Client: The target is a DUF4325 domain-containing protein from Bacteroidales: MQTLLLADLIGTELQSRTEAKRILTYISSSTYEKDIVIDFQGVMFISRSFADEFCEITEQHKLTHTIDVINKNEYVETVLDIVLRNRYQPKNVPDTGETKTFRDMDSLSEFLLTI

The starting nanobody, numbered sequentially, is: QVQLQESGGGLVQPGGSLRLSCAASGSFSSIFNAGWYRQDPGKGRELVALILINGVTNYAGSVKGRFTISRDNAKNTVYLEMSSLKPEDTAVYYCNAEAILGRDDDEFFWGQGTQVTVSS

The two are predicted to dock like this:
């Protein structure tokens, strides 16, 4: 099990996709470590851009690692929730493009949660 | 692009109150998050308070219970209500906002700063 304490490894205010990509370097350097814990203790702030890249990185590694995320404060948790919900809908909602059937109803629900 | 204009700073006695305002103007879809930072001469900027688009807030421990951040989305304005002010609250206060511009990355914008001085 490898624990990545983000406040020590990166900082307490995480603002960019570049900062999020530093998490990837730590994951990649631990090729045999299946259990990764990402620890937000001491992290006061994350940006929308950081959160989006963070979600992309964790999605890409779901099949090769068990990734647990701990110690999010309410602000950080809310940003991640907003970003995660938008990743499942925004690519189709703004353009009224093709969507999955159940996704149309879910898309409305998720939109209401992001405002 | 996006401009942030702070106002409401000034000189106040210990125990006094001030209200800072940060008005956003320009071209943007929305302000995802906004906050107040403060800076003493020769030091880095310190986070004071944050507010998300949905109203969730976070405060530095040193101001929790004394400061309140709020936003008025109709006016694109963020406020910092400061009460029980102490000499250690003396600083230049900066507004910061993450604006959604419809690009891959959001951009962060800073105001010019407003001086708050707490002195007897």
């Amino acid at each position: 099990m490898q624990t990545l304490l983000l406040a020590d490894l990166i900082g307490t205010e995480l603002q960019s996709r570049t900062e999020a990509k530093r998490i990837l370097t730590y994951i990649s350097s631990s090729t045999y470590e299946k259990d990764i814990v990402i620890d937000f203790q001491g992290v006061m702030f994350i940006s929308r851009s950081f959160a989006d890249e963070f979600c992309e990185i964790t999605e890409q590694h779901k099949l090769t690692h068990t990734i647990d995320v701990i110690n999010k404060n309410e602000y950080v948790e809310t940003v991640l929730d907003i970003v995660l919900r938008n990743r499942y809908q925004p690519k189709n909602v703004p353009d009224t493009g093709e969507t999955k059937t159940f996704r149309d109803m879910d898309s409305l629900s998720e939109f209401l949660l992001t405002i | 692009q996006v401009q942030l204009q702070e106002s409401g700073g000034g000189l106040v006695q210990p125990g006094g109150s001030l209200r800072l305002s940060c008005a956003a103007s320009g071209s943007f879809s929305s302000i995802f998050n906004a906050g107040w930072y403060r800076q003493d001469p020769g030091k880095g900027r310190e986070l004071v308070a944050l507010i998300l688009i949905n109203g969730v807030t976070n405060y530095a421990g040193s101001v929790k219970g004394r400061f309140t951040i709020s936003r008025d989305n109709a006016k694109n304005t963020v406020y910092l209500e400061m009460s029980s002010l102490k000499p250690e609250d003396t600083a230049v206060y900066y507004c910061n906002a993450e604006a959604i511009l419809g690009r891959d990355d959001d951009e962060f914008f800073w105001g010019q700063g407003t001086q708050v001085t707490v002195s007897s």

Consultant: Every structure and outcome here is a computed prediction, with no lab measurement behind it.

Client: What does D to K at position 106 do?

Consultant: In CDR3, D106 forms a salt bridge with the target's R48. The substitution brings a large predicted loss, with no reliable docking. Lysine probably turns attraction into repulsion.

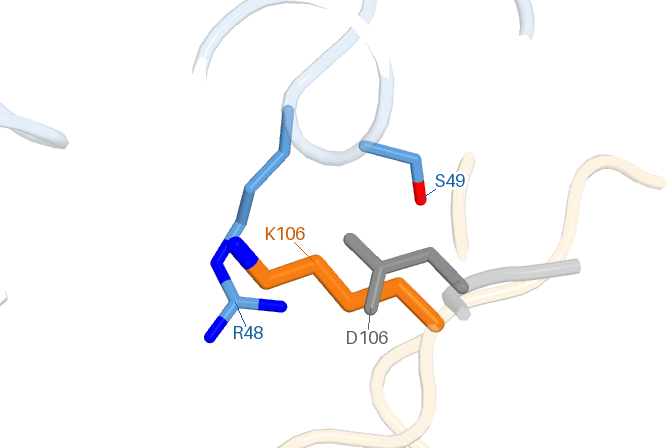
D to K at position 106, overlaid on the earlier pose, with the old side chain gray, the new one orange and target R48 and S49 blue. Throughout, dashed lines are the polar contacts of just the one model drawn; the text counts only contacts that most of the models share.

Client: And F to W at position 32, with I to K at position 53?

Consultant: F32 in CDR1 rests against target R48, V79 and I82, while I53 in CDR2 grazes I82. The predicted loss is large, and the pose uncertain. Either extra bulk or a new charge could disturb this mostly hydrophobic patch.

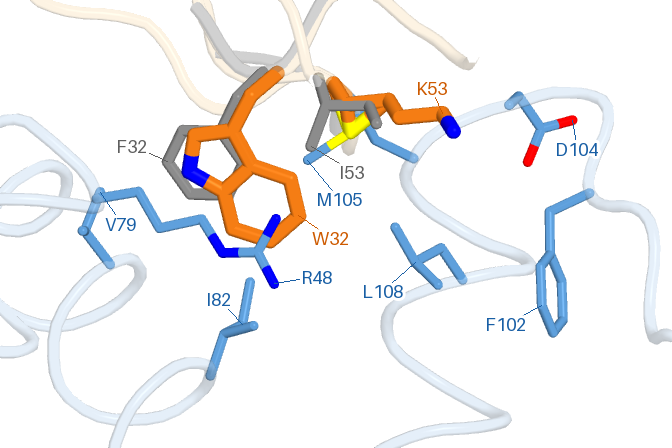
F to W at position 32 and I to K at position 53, near target R48, V79 and I82.

Client: How about N to R at position 33, plus F to I at position 108?

Consultant: Both touch the target's F45, and F108 also meets Q15 and S47. Together they give a large predicted loss. No dependable pose emerges, and I can't separate their effects.

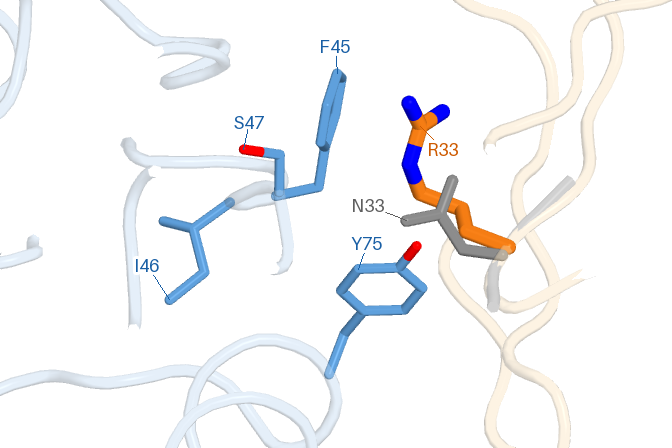
N to R at position 33, with target F45, I46, S47 and Y75.

Client: L to A at position 52, with E to D at position 98?

Consultant: L52 sits against target Y75, T78 and V79, and E98 hydrogen-bonds to the R48 backbone. This is a large predicted loss, with no convincing complex. Both side chains shorten, so either may fall short of its partners.

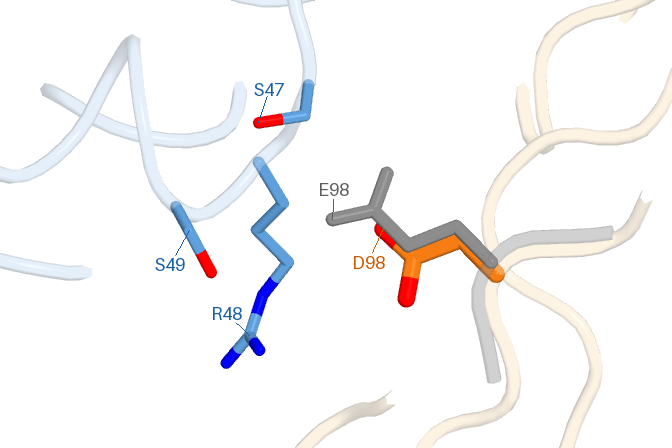
E to D at position 98, overlaid on the earlier pose beside target S47, R48 and S49.

Client: What about T to I at position 57?

Consultant: T57 only brushes the target's Y75. The variant shows a predicted loss. I57 makes no lasting contact and binder D106 adds a hydrogen bond to target S49, neither of which explains the result.

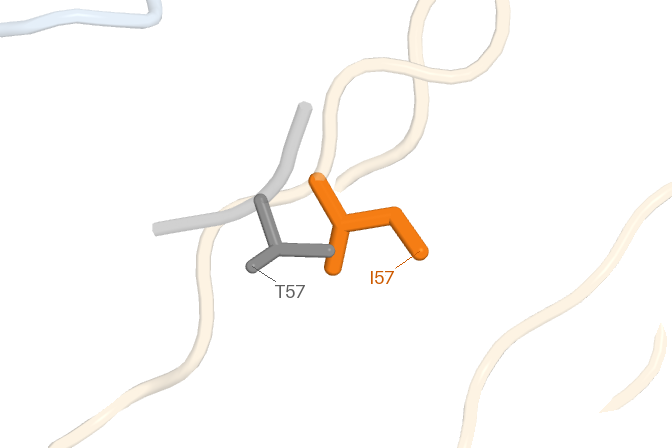
T to I at position 57, with no target residue close enough to draw.

Client: N to I at position 33?

Consultant: N33 lies against target F45. A large predicted loss follows. I33 touches F45 and S47, and new hydrogen bonds reach the target's S49, but binder V56 leaves E74 and Y75. A branched, nonpolar side chain may fit poorly here.

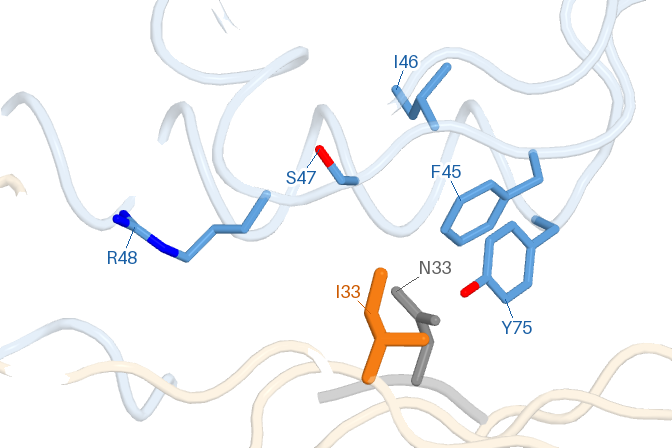
N to I at position 33, near target F45, S47 and Y75.

Client: L to Y at position 52?

Consultant: The leucine covers target Y75, T78 and V79. Tyrosine gives a predicted loss. It trades Y75 for I82 as the binder shifts, and framework Y37 loses its hydrogen bond to target E13. The ring is probably too bulky.

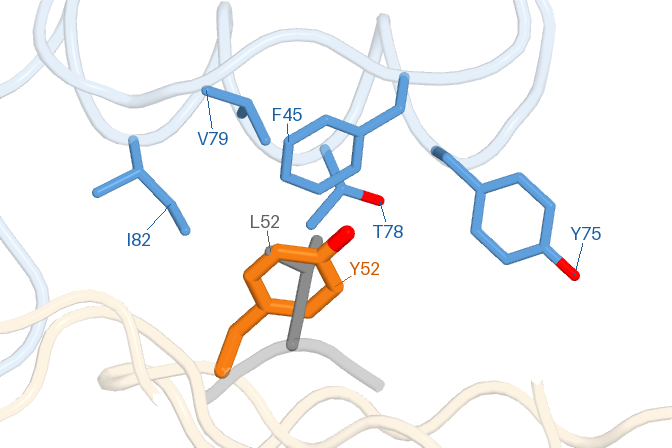
L to Y at position 52, with target Y75, T78, V79 and I82.

Client: I to W at position 51?

Consultant: I51 hardly reaches the target's Y75. Here there is a predicted loss. W51 stays just as peripheral, yet the pose moves, suggesting an indirect effect through CDR2's shape.

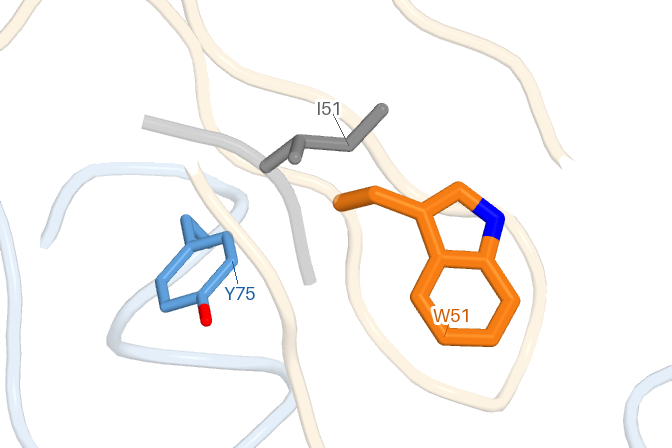
I to W at position 51, beside target Y75.

Client: And I to F at position 51?

Consultant: Replacing that same marginal contact gives a large predicted loss and no trustworthy pose. The contacts don't explain why phenylalanine fares worse than the bigger tryptophan.

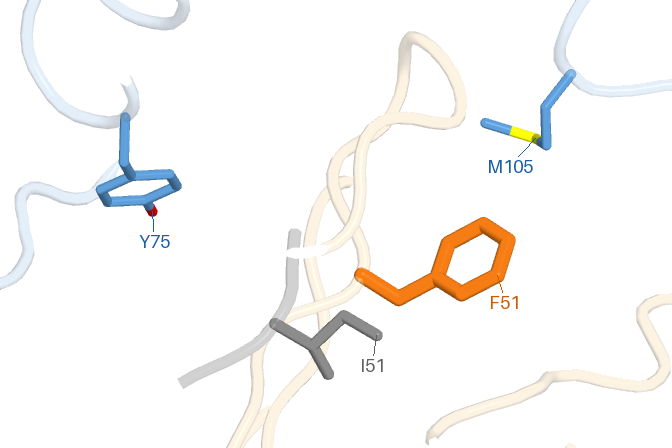
I to F at position 51, with target Y75 and M105.

Client: N to Q at position 33, with Y to R at position 59?

Consultant: N33 touches target F45, and Y59 skims M44. The pair yields a predicted gain and becomes the current lead. Q33 keeps F45 and hydrogen-bonds to Y75 and the I46 backbone, although binder N58 loses its bond to M44. R59 has no stable contact. Glutamine's longer reach is a plausible reason, but neither substitution appears alone.

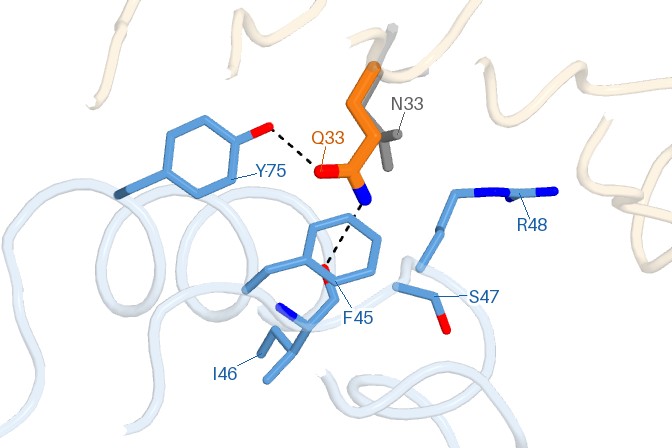
N to Q at position 33, near target F45, I46 and Y75.

Client: On that lead, I to L at position 51?

Consultant: I51 still just grazes target Y75. The result is a predicted loss. Leucine makes no closer contact and the binder shifts. With all three replacements faring worse, isoleucine may be supporting the loop.

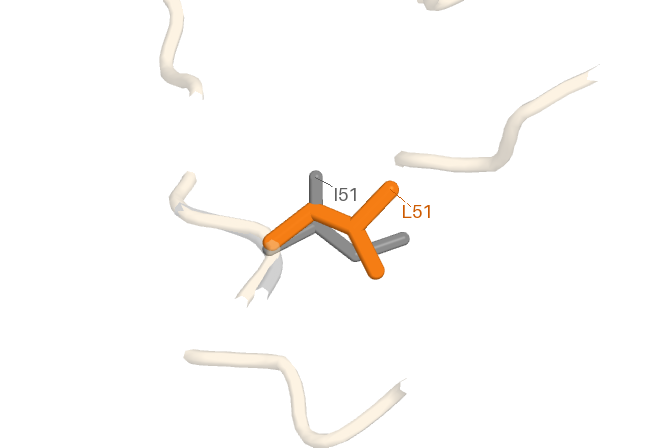
I to L at position 51, with the old binder overlaid on the new pose and no target residue near enough to draw.

Client: N to L at position 54?

Consultant: N54 sits at the fringe of target T78 and I82. This one is a predicted gain, and it is carried forward. L54 nestles against the target's F102, D104, M105 and L108, and binder I53 now reaches F102 too. Leucine likely buries hydrophobic surface that asparagine suits poorly.

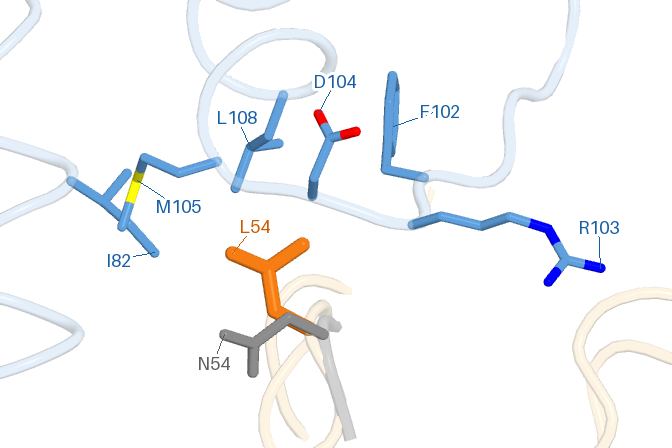
N to L at position 54, with the old binder overlaid on the new pose, near target F102, D104, M105 and L108.

Client: D to S at position 106?

Consultant: D106 still has its salt bridge to target R48. Serine produces a predicted gain, so it joins the current lead. S106 hydrogen-bonds to R48, binder E98 and I100 regain contact with that arginine, and binder S30 meets target F111. A small, neutral partner may let CDR3 settle around R48 without lysine's repulsion.

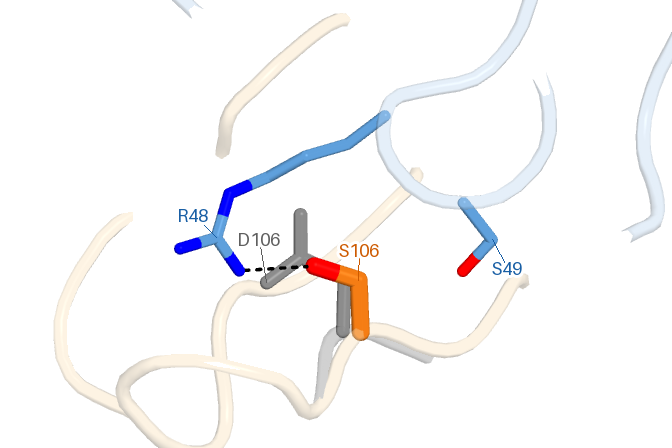
D to S at position 106, beside target R48 and S49.

Client: I to V at position 53, with F to N at position 108?

Consultant: I53 contacts target F102 and L108, while binder F108 lies across Q15, F45 and S47. The variant suffers a large predicted loss. V53 keeps only L108, N108 loses F45 and scarcely reaches the others, and the binder's Y37 bond to E13 disappears. Reduced hydrophobic contact at either site could be responsible.

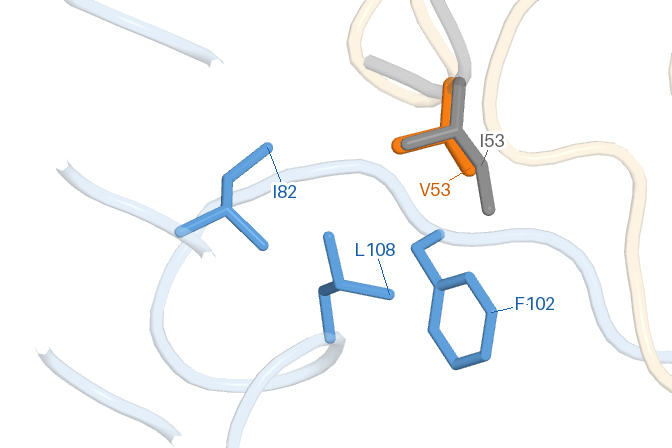
I to V at position 53, with target I82, F102 and L108.

Client: T to M at position 57, with G to Y at position 102?

Consultant: T57 brushes target Y75, and the backbone of binder G102 hydrogen-bonds to target R48. The predicted loss is large. M57 reaches Y75, but Y102 finds no consistent partner, and the shifted binder loses contacts with target E13 and F111. CDR3 may need glycine's flexibility, though the earlier loss at position 57 leaves both substitutions suspect.

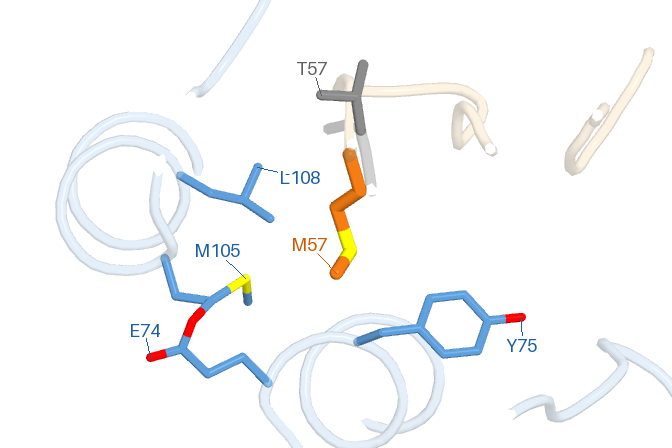
T to M at position 57, with the old binder overlaid on the new pose, near target E74 and Y75.

Client: S to E at position 30?

Consultant: S30 touches the target's F111. The prediction is essentially unchanged, so the current lead stays. E30 adds target F102, while binder R103 loses a hydrogen bond to target L113 and binder D104 nears the like-charged target D52. These changes may cancel.

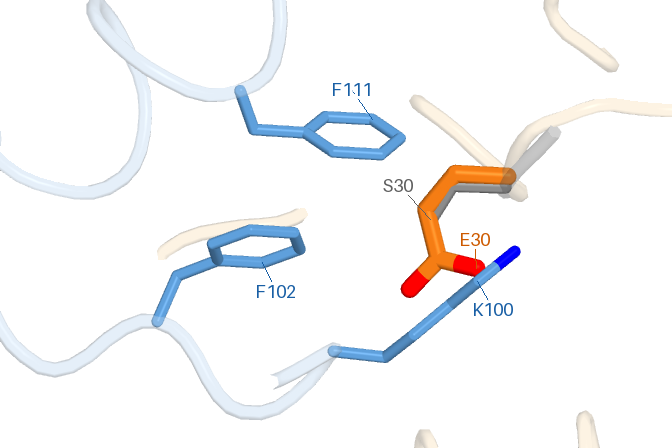
S to E at position 30, with target K100, F102 and F111.

Client: Which design comes out best overall?

Consultant: The one carrying Q33, L54, R59 and S106, a large predicted gain over the start, with a confidently modelled interface: QVQLQESGGGLVQPGGSLRLSCAASGSFSSIFQAGWYRQDPGKGRELVALILILGVTNRAGSVKGRFTISRDNAKNTVYLEMSSLKPEDTAVYYCNAEAILGRDDSEFFWGQGTQVTVSS

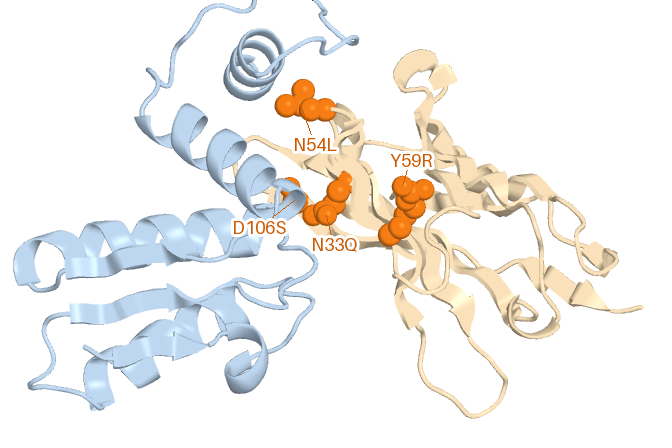
The final complex, target pale blue and binder pale orange, with side chains that differ from the start as orange spheres.

Client: So what does this target want from a binder?

Consultant: The predictions favor hydrophobic side chains over its helices: binder F32 and L52 around target V79, and I53 and L54 against target F102 and L108. Near target F45 they favor binder L50 and aromatic F108, with Q33's amide reaching the I46 backbone and Y75. The target's R48 suits hydrogen bonds from binder E98, the G102 backbone and a small, neutral S106, while binder Y37 holds target E13.

They disfavor lysine at binder position 106, isoleucine at 33, tyrosine at 52, and the replacements tried at 51 and 57, even though those two hardly touch the target. Changes at 32, 53, 98, 102 and 108 also look risky, but that evidence comes only from paired substitutions.